The binder covers a largely helical surface on a phage tail assembly protein from Archaeoglobus sp., where exposed hydrophobic side chains lie beside a more polar loop. It is a 118-residue nanobody, numbered sequentially along its chain rather than by an antibody scheme.

Target sequence: MEKKVTINGREFTAREPAGYEVDRFIVEFLDDNMQPIREKIPEANVALIKMVFGLSEEEIKQLPNSVYRKLTEEAGNFIVGMNEDEQKK

Starting binder: QVKLEESGGGLVQAGGSLRLSCAASGRTDKIFSMGWFRQTPGKERELVAAILVFGSYTHYADSVKGRFTISRDNAKSTVYLQMNSLKPEDTAVYYCAAGLFWTEYAYWGPGTQVTVSS

A model of the two together, with the target as the first chain:
């Protein structure tokens, strides 16, 4: 499953990550209450964008703040949205 | 934009069971996590159980492990708390809460009373 997202005139493509990558993300970056581990948020944001949009870590670290924030939000929405509606068809 | 409503509370004898429901409406497509909290008068809310929207990730407070089970119905945007082997100390107002991706719990229901008599 793929979804295209346009931010500031640039197109990014979200692709469904492997299930084990999502599991590793959860185990590494969430606490027992299913909330972000505050000290790891920068690394989590990088991992999320890499996992969903396929950008390199080097490129992600150079993104303008506005693009970085929009990509992080869209990646999370994409992951949550995959689970909600995948089985309807 | 998320609205939560709990149901299923009530009075039950010690050792009995109850099932709480939390129906989410509005922008439920962005909910990442849901949880149940409880509060007695004069005390702080405490987490009882939490669940992620995807996968099998759950967490329980030590005081309820083995007795309570949280579950989710993705098709209905509804979360449940099955409460077995209830004790008088489980008496509290139970609140459903929801968080968007990468946020604290920002949305809360009005709460439902659970009373366990000895």
């Amino acid at each position: 499953m793929e979804k295209k997202v346009t931010i500031n005139g640039r197109e990014f493509t979200a692709r469904e990550p492997a299930g084990y990558e999502v599991d590793r993300f959860i185990v590494e970056f969430l606490d027992d209450n299913m909330q972000p581990i505050r000290e790891k948020i920068p690394e989590a944001n990088v991992a999320l964008i890499k996992m969903v949009f396929g950008l390199s870590e080097e490129e992600i670290k150079q993104l303008p703040n506005s693009v970085y924030r929009k990509l992080t939000e869209e990646a999370g929405n994409f992951i949550v949205g995959m689970n909600e509606d995948e089985q309807k068809k | 934009q998320v609205k939560l409503e709990e149901s299923g509370g009530g009075l039950v004898q010690a050792g009995g069971s109850l099932r709480l429901s939390c129906a989410a409406s509005g922008r439920t497509d962005k909910i990442f996590s849901m949880g149940w909290f409880r509060q007695t008068p004069g005390k702080e809310r405490e987490l009882v159980a939490a669940i992620l929207v995807f996968g099998s990730y759950t967490h329980y407070a030590d005081s309820v492990k083995g007795r309570f089970t949280i579950s989710r119905d993705n098709a209905k945007s509804t979360v449940y708390l099955q409460m077995n082997s209830l004790k008088p100390e489980d008496t509290a107002v139970y609140y459903c809460a929801a968080g968007l991706f990468w946020t604290e719990y920002a949305y809360w229901g009005p709460g439902t009373q659970v009373t366990v008599s000895s």

Every structure here, and every gain, loss or lack of effect, is computed rather than measured. Each mutant is made from and compared with the parent, the best design so far. Edits are always in the binder.

## Mutant 1

Binder G99 in CDR3 has no steady contact, while W102 rests against target F25, F29, L30, P36 and A44 and hydrogen-bonds to N45. What does G99R+W102M do?

Prediction: The mutant ranks lower and cannot be placed reliably on the target. Losing the broad indole ring may be costly in this parent, but the two edits are not separated.

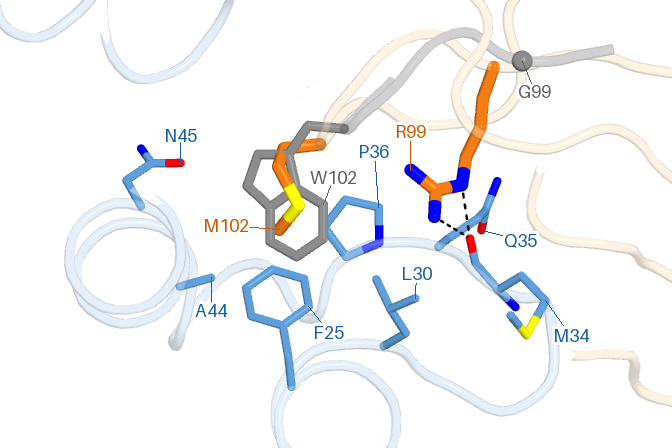
W102M and G99R near target F25, L30, M34 and P36, with old side chains gray, new ones orange and target residues blue. Each close-up shows one of several predicted models, with close polar atoms joined by dashes; some don't hold up in repeat predictions, and the text doesn't count them.

## Mutant 2

Binder S33 in CDR1 only grazes target M34, and G99 has no regular partner. How does S33A+G99R fare?

Prediction: The pair is predicted to be neutral. Neither original residue contributes much contact, but the modelled pose is too uncertain to show what the replacements do.

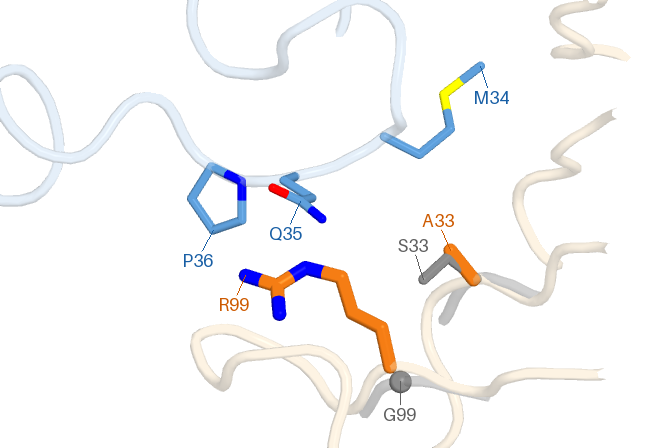
G99R and S33A near target M34, Q35 and P36.

## Mutant 3

Binder H59 in CDR2 lies against target D32 and hydrogen-bonds to its backbone. Y105 in CDR3 bonds to the backbone of target N33 and leans on Q35. What follows from H59E+Y105H?

Prediction: The calculation disfavors it and finds no dependable pose. Glutamate may be repelled by D32, and histidine may be too short to replace the tyrosine.

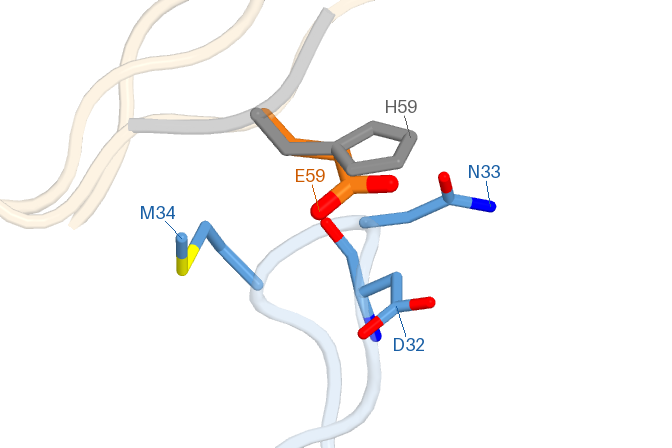
H59E laid onto the parent's pose, beside target D32, N33 and M34.

## Mutant 4

Binder F32 in CDR1 sits against target L30 and V80. What is the effect of F32L?

Prediction: The mutant ranks level with the parent. Its placement is uncertain, though the tie hints that an aromatic ring is dispensable here.

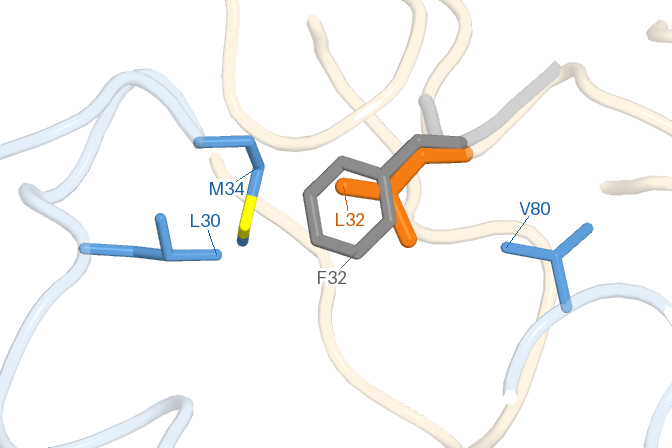
F32L near target L30, M34 and V80.

## Mutant 5

Binder F32 contacts target L30 and V80, V53 in CDR2 makes a backbone hydrogen bond to N83, W102 spans the patch around F25, and T103 brushes P36. How does F32A+V53T+W102M+T103K compare?

Prediction: It ranks far higher and becomes the parent. A32 only skims V80, T53 keeps the backbone bond, and K103 still brushes P36. M102 covers F25, L30 and P36, while binder N74 gains contact with target Q87.

Trimming two bulky rings may let the loops settle better, but no single edit can take the credit. W102M also appears in the lower-ranking first mutant, so its accompanying edits seem to matter.

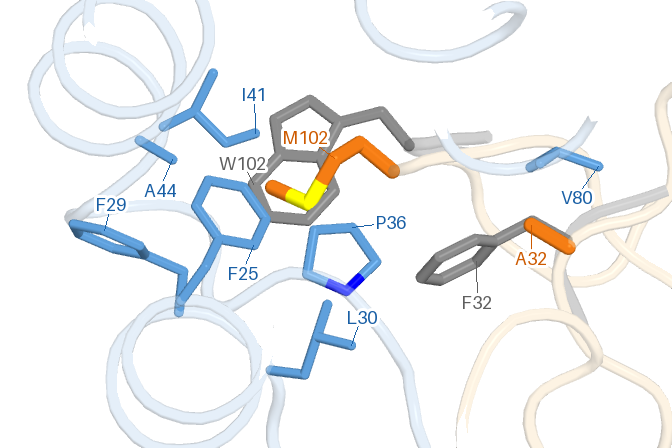
W102M and F32A among target F25, F29, L30, P36 and V80.

## Mutant 6

Binder G55 in CDR2 makes only glancing contact with target N83. What does G55A bring?

Prediction: The edit is predicted to improve binding and is carried forward. A55 lightly touches I26 as well as N83, and binder F54 gains a backbone hydrogen bond to N83. Alanine has less backbone freedom than glycine and may steady the loop.

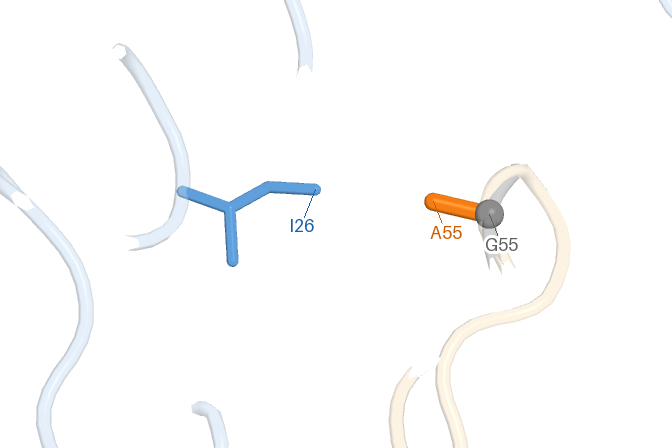
G55A beside target I26.

## Mutant 7

Binder F101 in CDR3 nestles among target F25, L48, G76, I79 and V80. What happens with F101G?

Prediction: The mutant comes out far behind in the prediction. G101 merely grazes N77, and binder M102 shifts toward L48 and I79, abandoning L30 and P36. The ring apparently fills a hydrophobic hollow that its neighbor cannot cover without leaving its own site.

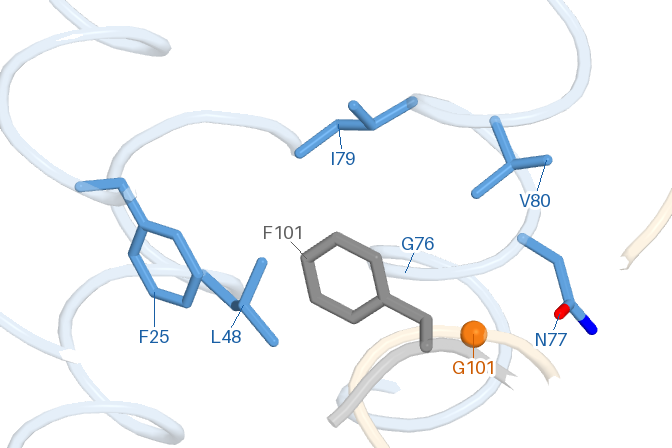
F101G among target F25, L48, G76, I79 and V80.

## Mutant 8

Binder D29 in CDR1 skims target V80 and E84, while Y105 contacts Q35 and bonds to the N33 backbone. Where does D29E+Y105A rank?

Prediction: It ranks much lower, with no trustworthy pose. Removing the tyrosine's contact with the target loop is a plausible cause, although a longer acidic side chain near E84 could also contribute.

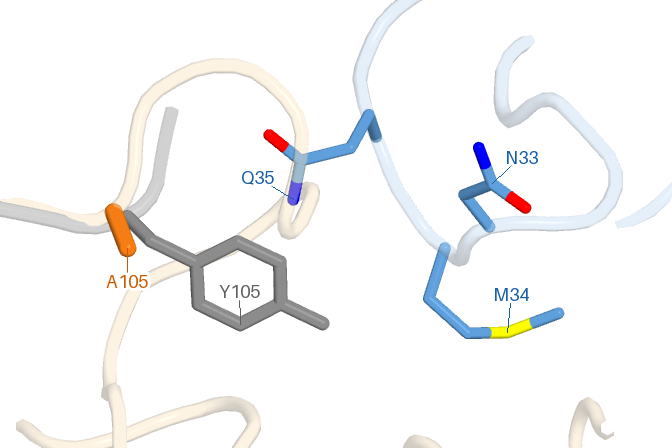
Y105A laid onto the parent's pose, beside target N33, M34 and Q35.

## Mutant 9

Binder I31 in CDR1 lightly touches target V80, and T53 now only brushes V80 and N83. What comes of I31F+T53Y?

Prediction: The pair is predicted to be strongly deleterious. Both new rings stay at the margin, F31 by V80 and Y53 by N83. Binder H59 gains contact with M34, but L52 loses L30, F54 loses V80, and Y57 loses its hydrogen bond to D23. The added bulk seems to displace CDR2.

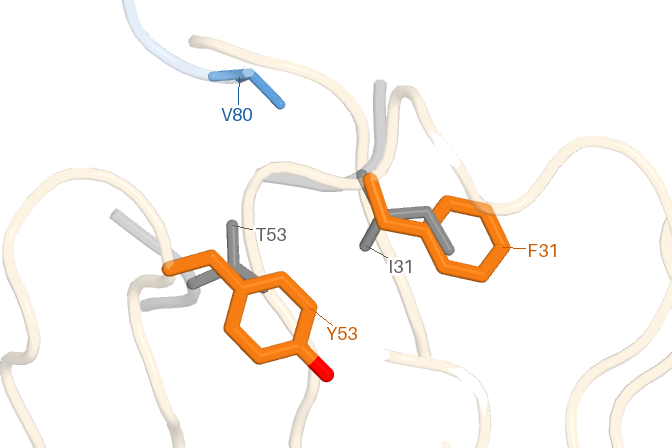
T53Y and I31F near target V80.

## Mutant 10

Binder F54 in CDR2 lies across target V22, I26, I79 and V80, with its backbone bonded to N83. How does F54V fare?

Prediction: The calculation strongly disfavors it. V54 retains I79 and V80 but loses V22, I26 and the backbone bond, and binder A50 parts from target M34. Valine is hydrophobic but probably too short to bridge the two helical segments.

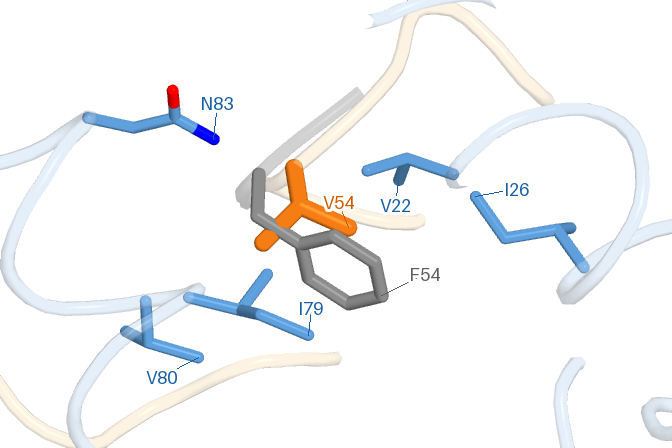
F54V among target V22, I26, I79, V80 and N83.

## Mutant 11

Binder F54 covers the patch from target V22 to V80, and F101 occupies the hollow by F25 and L48. What is expected of F54G+F101L?

Prediction: The mutant is predicted to impair binding severely, and its pose is unresolved. Shrinking either residue alone is already costly, so lost hydrophobic contact is the likely reason. Whether leucine could serve at 101 remains open.

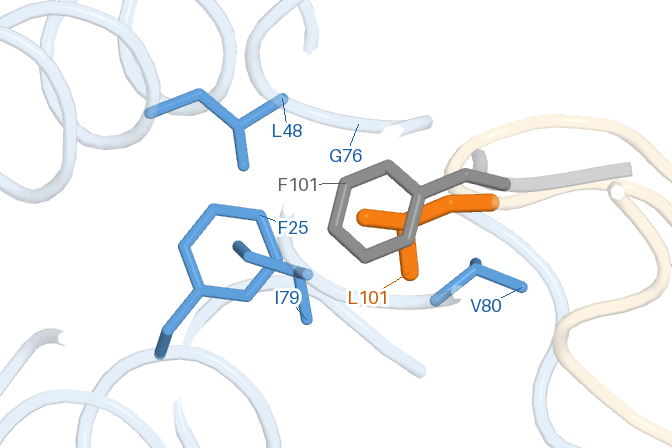
F101L among target F25, L48, G76, I79 and V80.

## Mutant 12

Binder L52 in CDR2 contacts target I26, L30 and M34, next to the patch under F54. A32 grazes V80, and K103 grazes Q35 and P36. What does A32S+L52P+F54H+K103R do?

Prediction: It ranks far lower and yields no reliable placement. Proline may distort CDR2, and histidine is rather polar for this greasy surface, but the four effects cannot be disentangled.

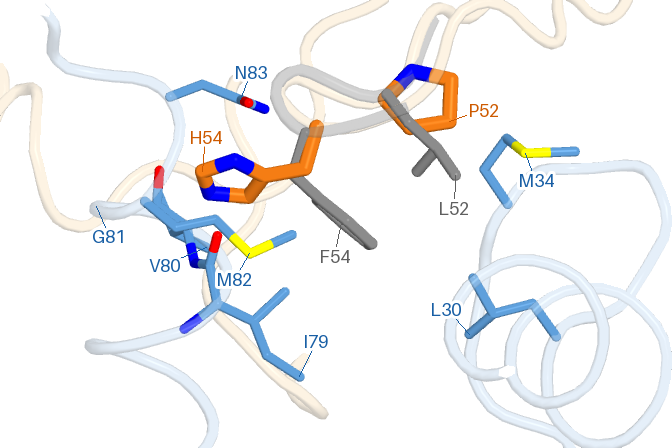
F54H and L52P laid onto the parent's pose, near target L30, M34, I79 and V80.

## Mutant 13

Binder F54 contacts target V22, I26, I79 and V80 and bonds to N83, while G99 still has no steady partner. How does F54Y+G99R compare?

Prediction: This mutant comes out ahead in the prediction and is the new parent. Y54 keeps the hydrophobic contacts, though not the N83 bond. R99 hydrogen-bonds to the backbone of target M34 and lies against P36. Binder A50 loses contact with M34, and Y105 loses its bond to N33.

Arginine's reach to the target loop may explain the gain, but tyrosine could share the credit. The earlier mutants carrying G99R bring no gain, so any benefit probably depends on context.

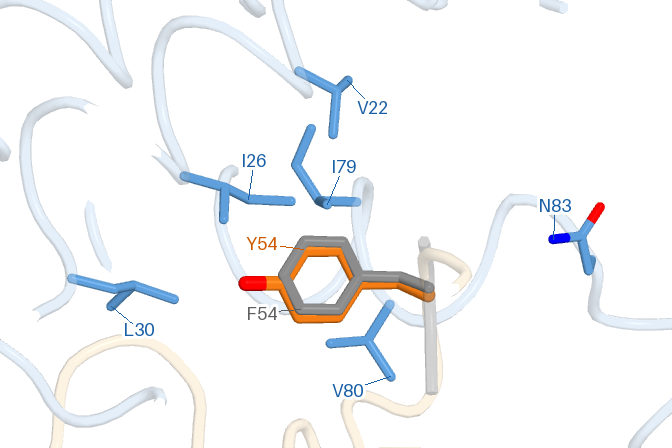
F54Y among target V22, I26, L30, I79 and V80.

## Mutant 14

Binder T28 in CDR1 has no lasting contact, and K103 just touches target P36. What is the result of T28Q+K103M?

Prediction: The calculation shows no preference, and the parent stays. Q28 remains free of the target, and M103 just touches P36, consistent with both positions being peripheral. Binder D29 comes close to the like-charged target E84 without an evident net penalty.

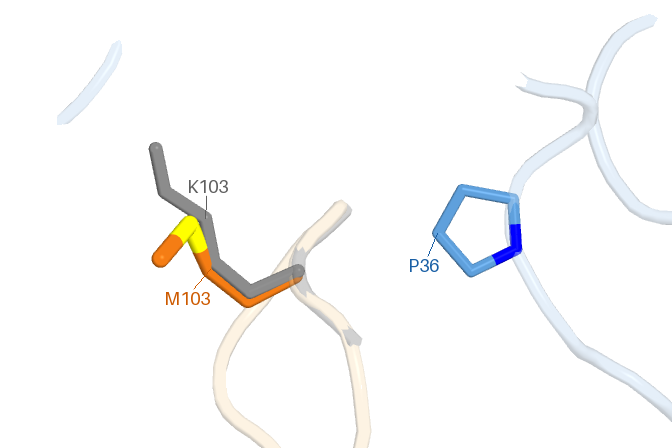
K103M beside target P36.

## Mutant 15

Binder Y54 rests against target V22, I26, I79 and V80. What does Y54W do?

Prediction: The edit is predicted to be deleterious. W54 meets the same residues, so the contacts do not explain the drop. The patch may simply fit a single six-membered ring better than an indole.

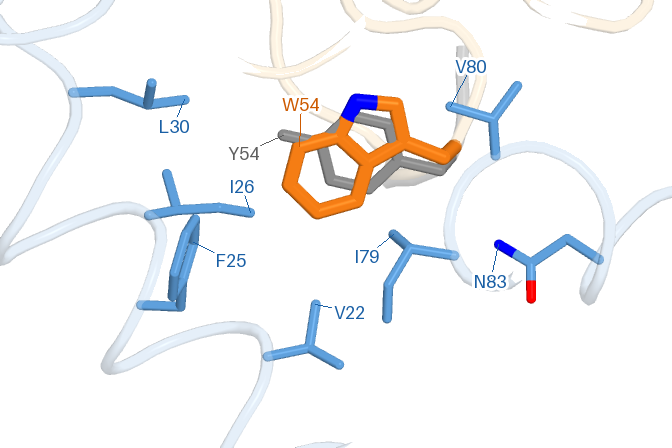
Y54W among target V22, F25, I26, I79 and V80.

## Mutant 16

Binder D29 brushes target V80 and the acidic E84. How does D29A fare?

Prediction: It is predicted to be neutral and is not kept. A29 brushes the same residues. Removing the charge brings no apparent benefit, suggesting that any repulsion at this edge is weak.

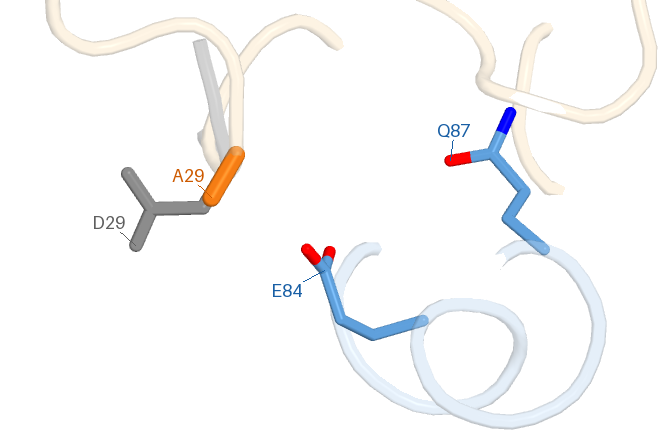
D29A near target E84 and Q87.

## Mutant 17

Binder T28 makes no steady contact, while L52 sits against target I26, L30 and M34. Where does T28V+L52F rank?

Prediction: It ranks lower. V28 stays clear of the target, and F52 keeps leucine's partners. Binder L47, A50 and H59 gain contact with M34, but Y57 loses M34 and its hold on D23, including the hydrogen bond. The larger ring probably crowds Y57, although L52F is not tested alone.

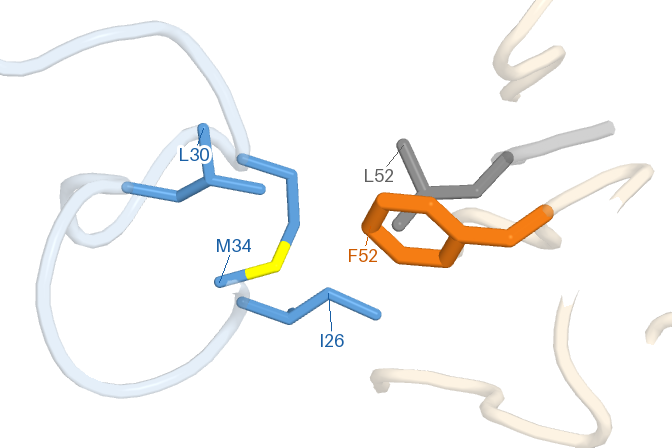
L52F among target I26, L30 and M34.

## What the target wants

The best design is mutant 13, which carries F32A+V53T+F54Y+G55A+G99R+W102M+T103K. It ranks far higher than the start, and its interface is modelled with confidence.

Final binder: QVKLEESGGGLVQAGGSLRLSCAASGRTDKIASMGWFRQTPGKERELVAAILTYASYTHYADSVKGRFTISRDNAKSTVYLQMNSLKPEDTAVYYCAARLFMKEYAYWGPGTQVTVSS

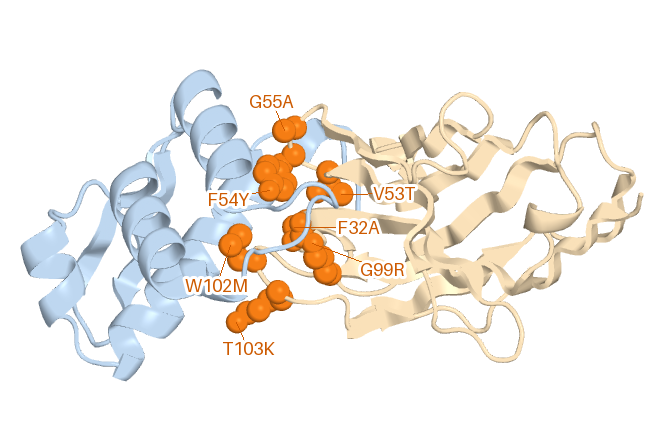
The final complex, with the target pale blue, the binder pale orange and side chains that differ from the start as orange spheres.

The predictions favor a hydrophobic core with closely matched side-chain sizes. Binder position 54 needs tyrosine or phenylalanine across target V22, I26, I79 and V80, and F101 fills the hollow lined by F25, L48, G76 and I79. Leucine suits position 52 against I26, L30 and M34. In combination with other edits, methionine at 102 covers F25, L30 and P36, and position 32 can be small. Alanine is preferred to glycine at 55.

Around this core, the favored design has polar side chains that reach specific partners. Binder Y57 hydrogen-bonds to target D23, H59 to N33 and the D32 backbone, and R99 to the M34 backbone. Y105 leans on Q35, and E104 forms a salt bridge with R38, though neither Y57 nor E104 is tested by an edit. Binder positions 28, 29 and 103 appear tolerant of some substitutions.

The predictions argue against shrinking 54 or 101 and against tryptophan at 54. On evidence from combined edits, they also discourage added rings at 31, 52 and 53, proline at 52, an acid at 59 and replacing Y105.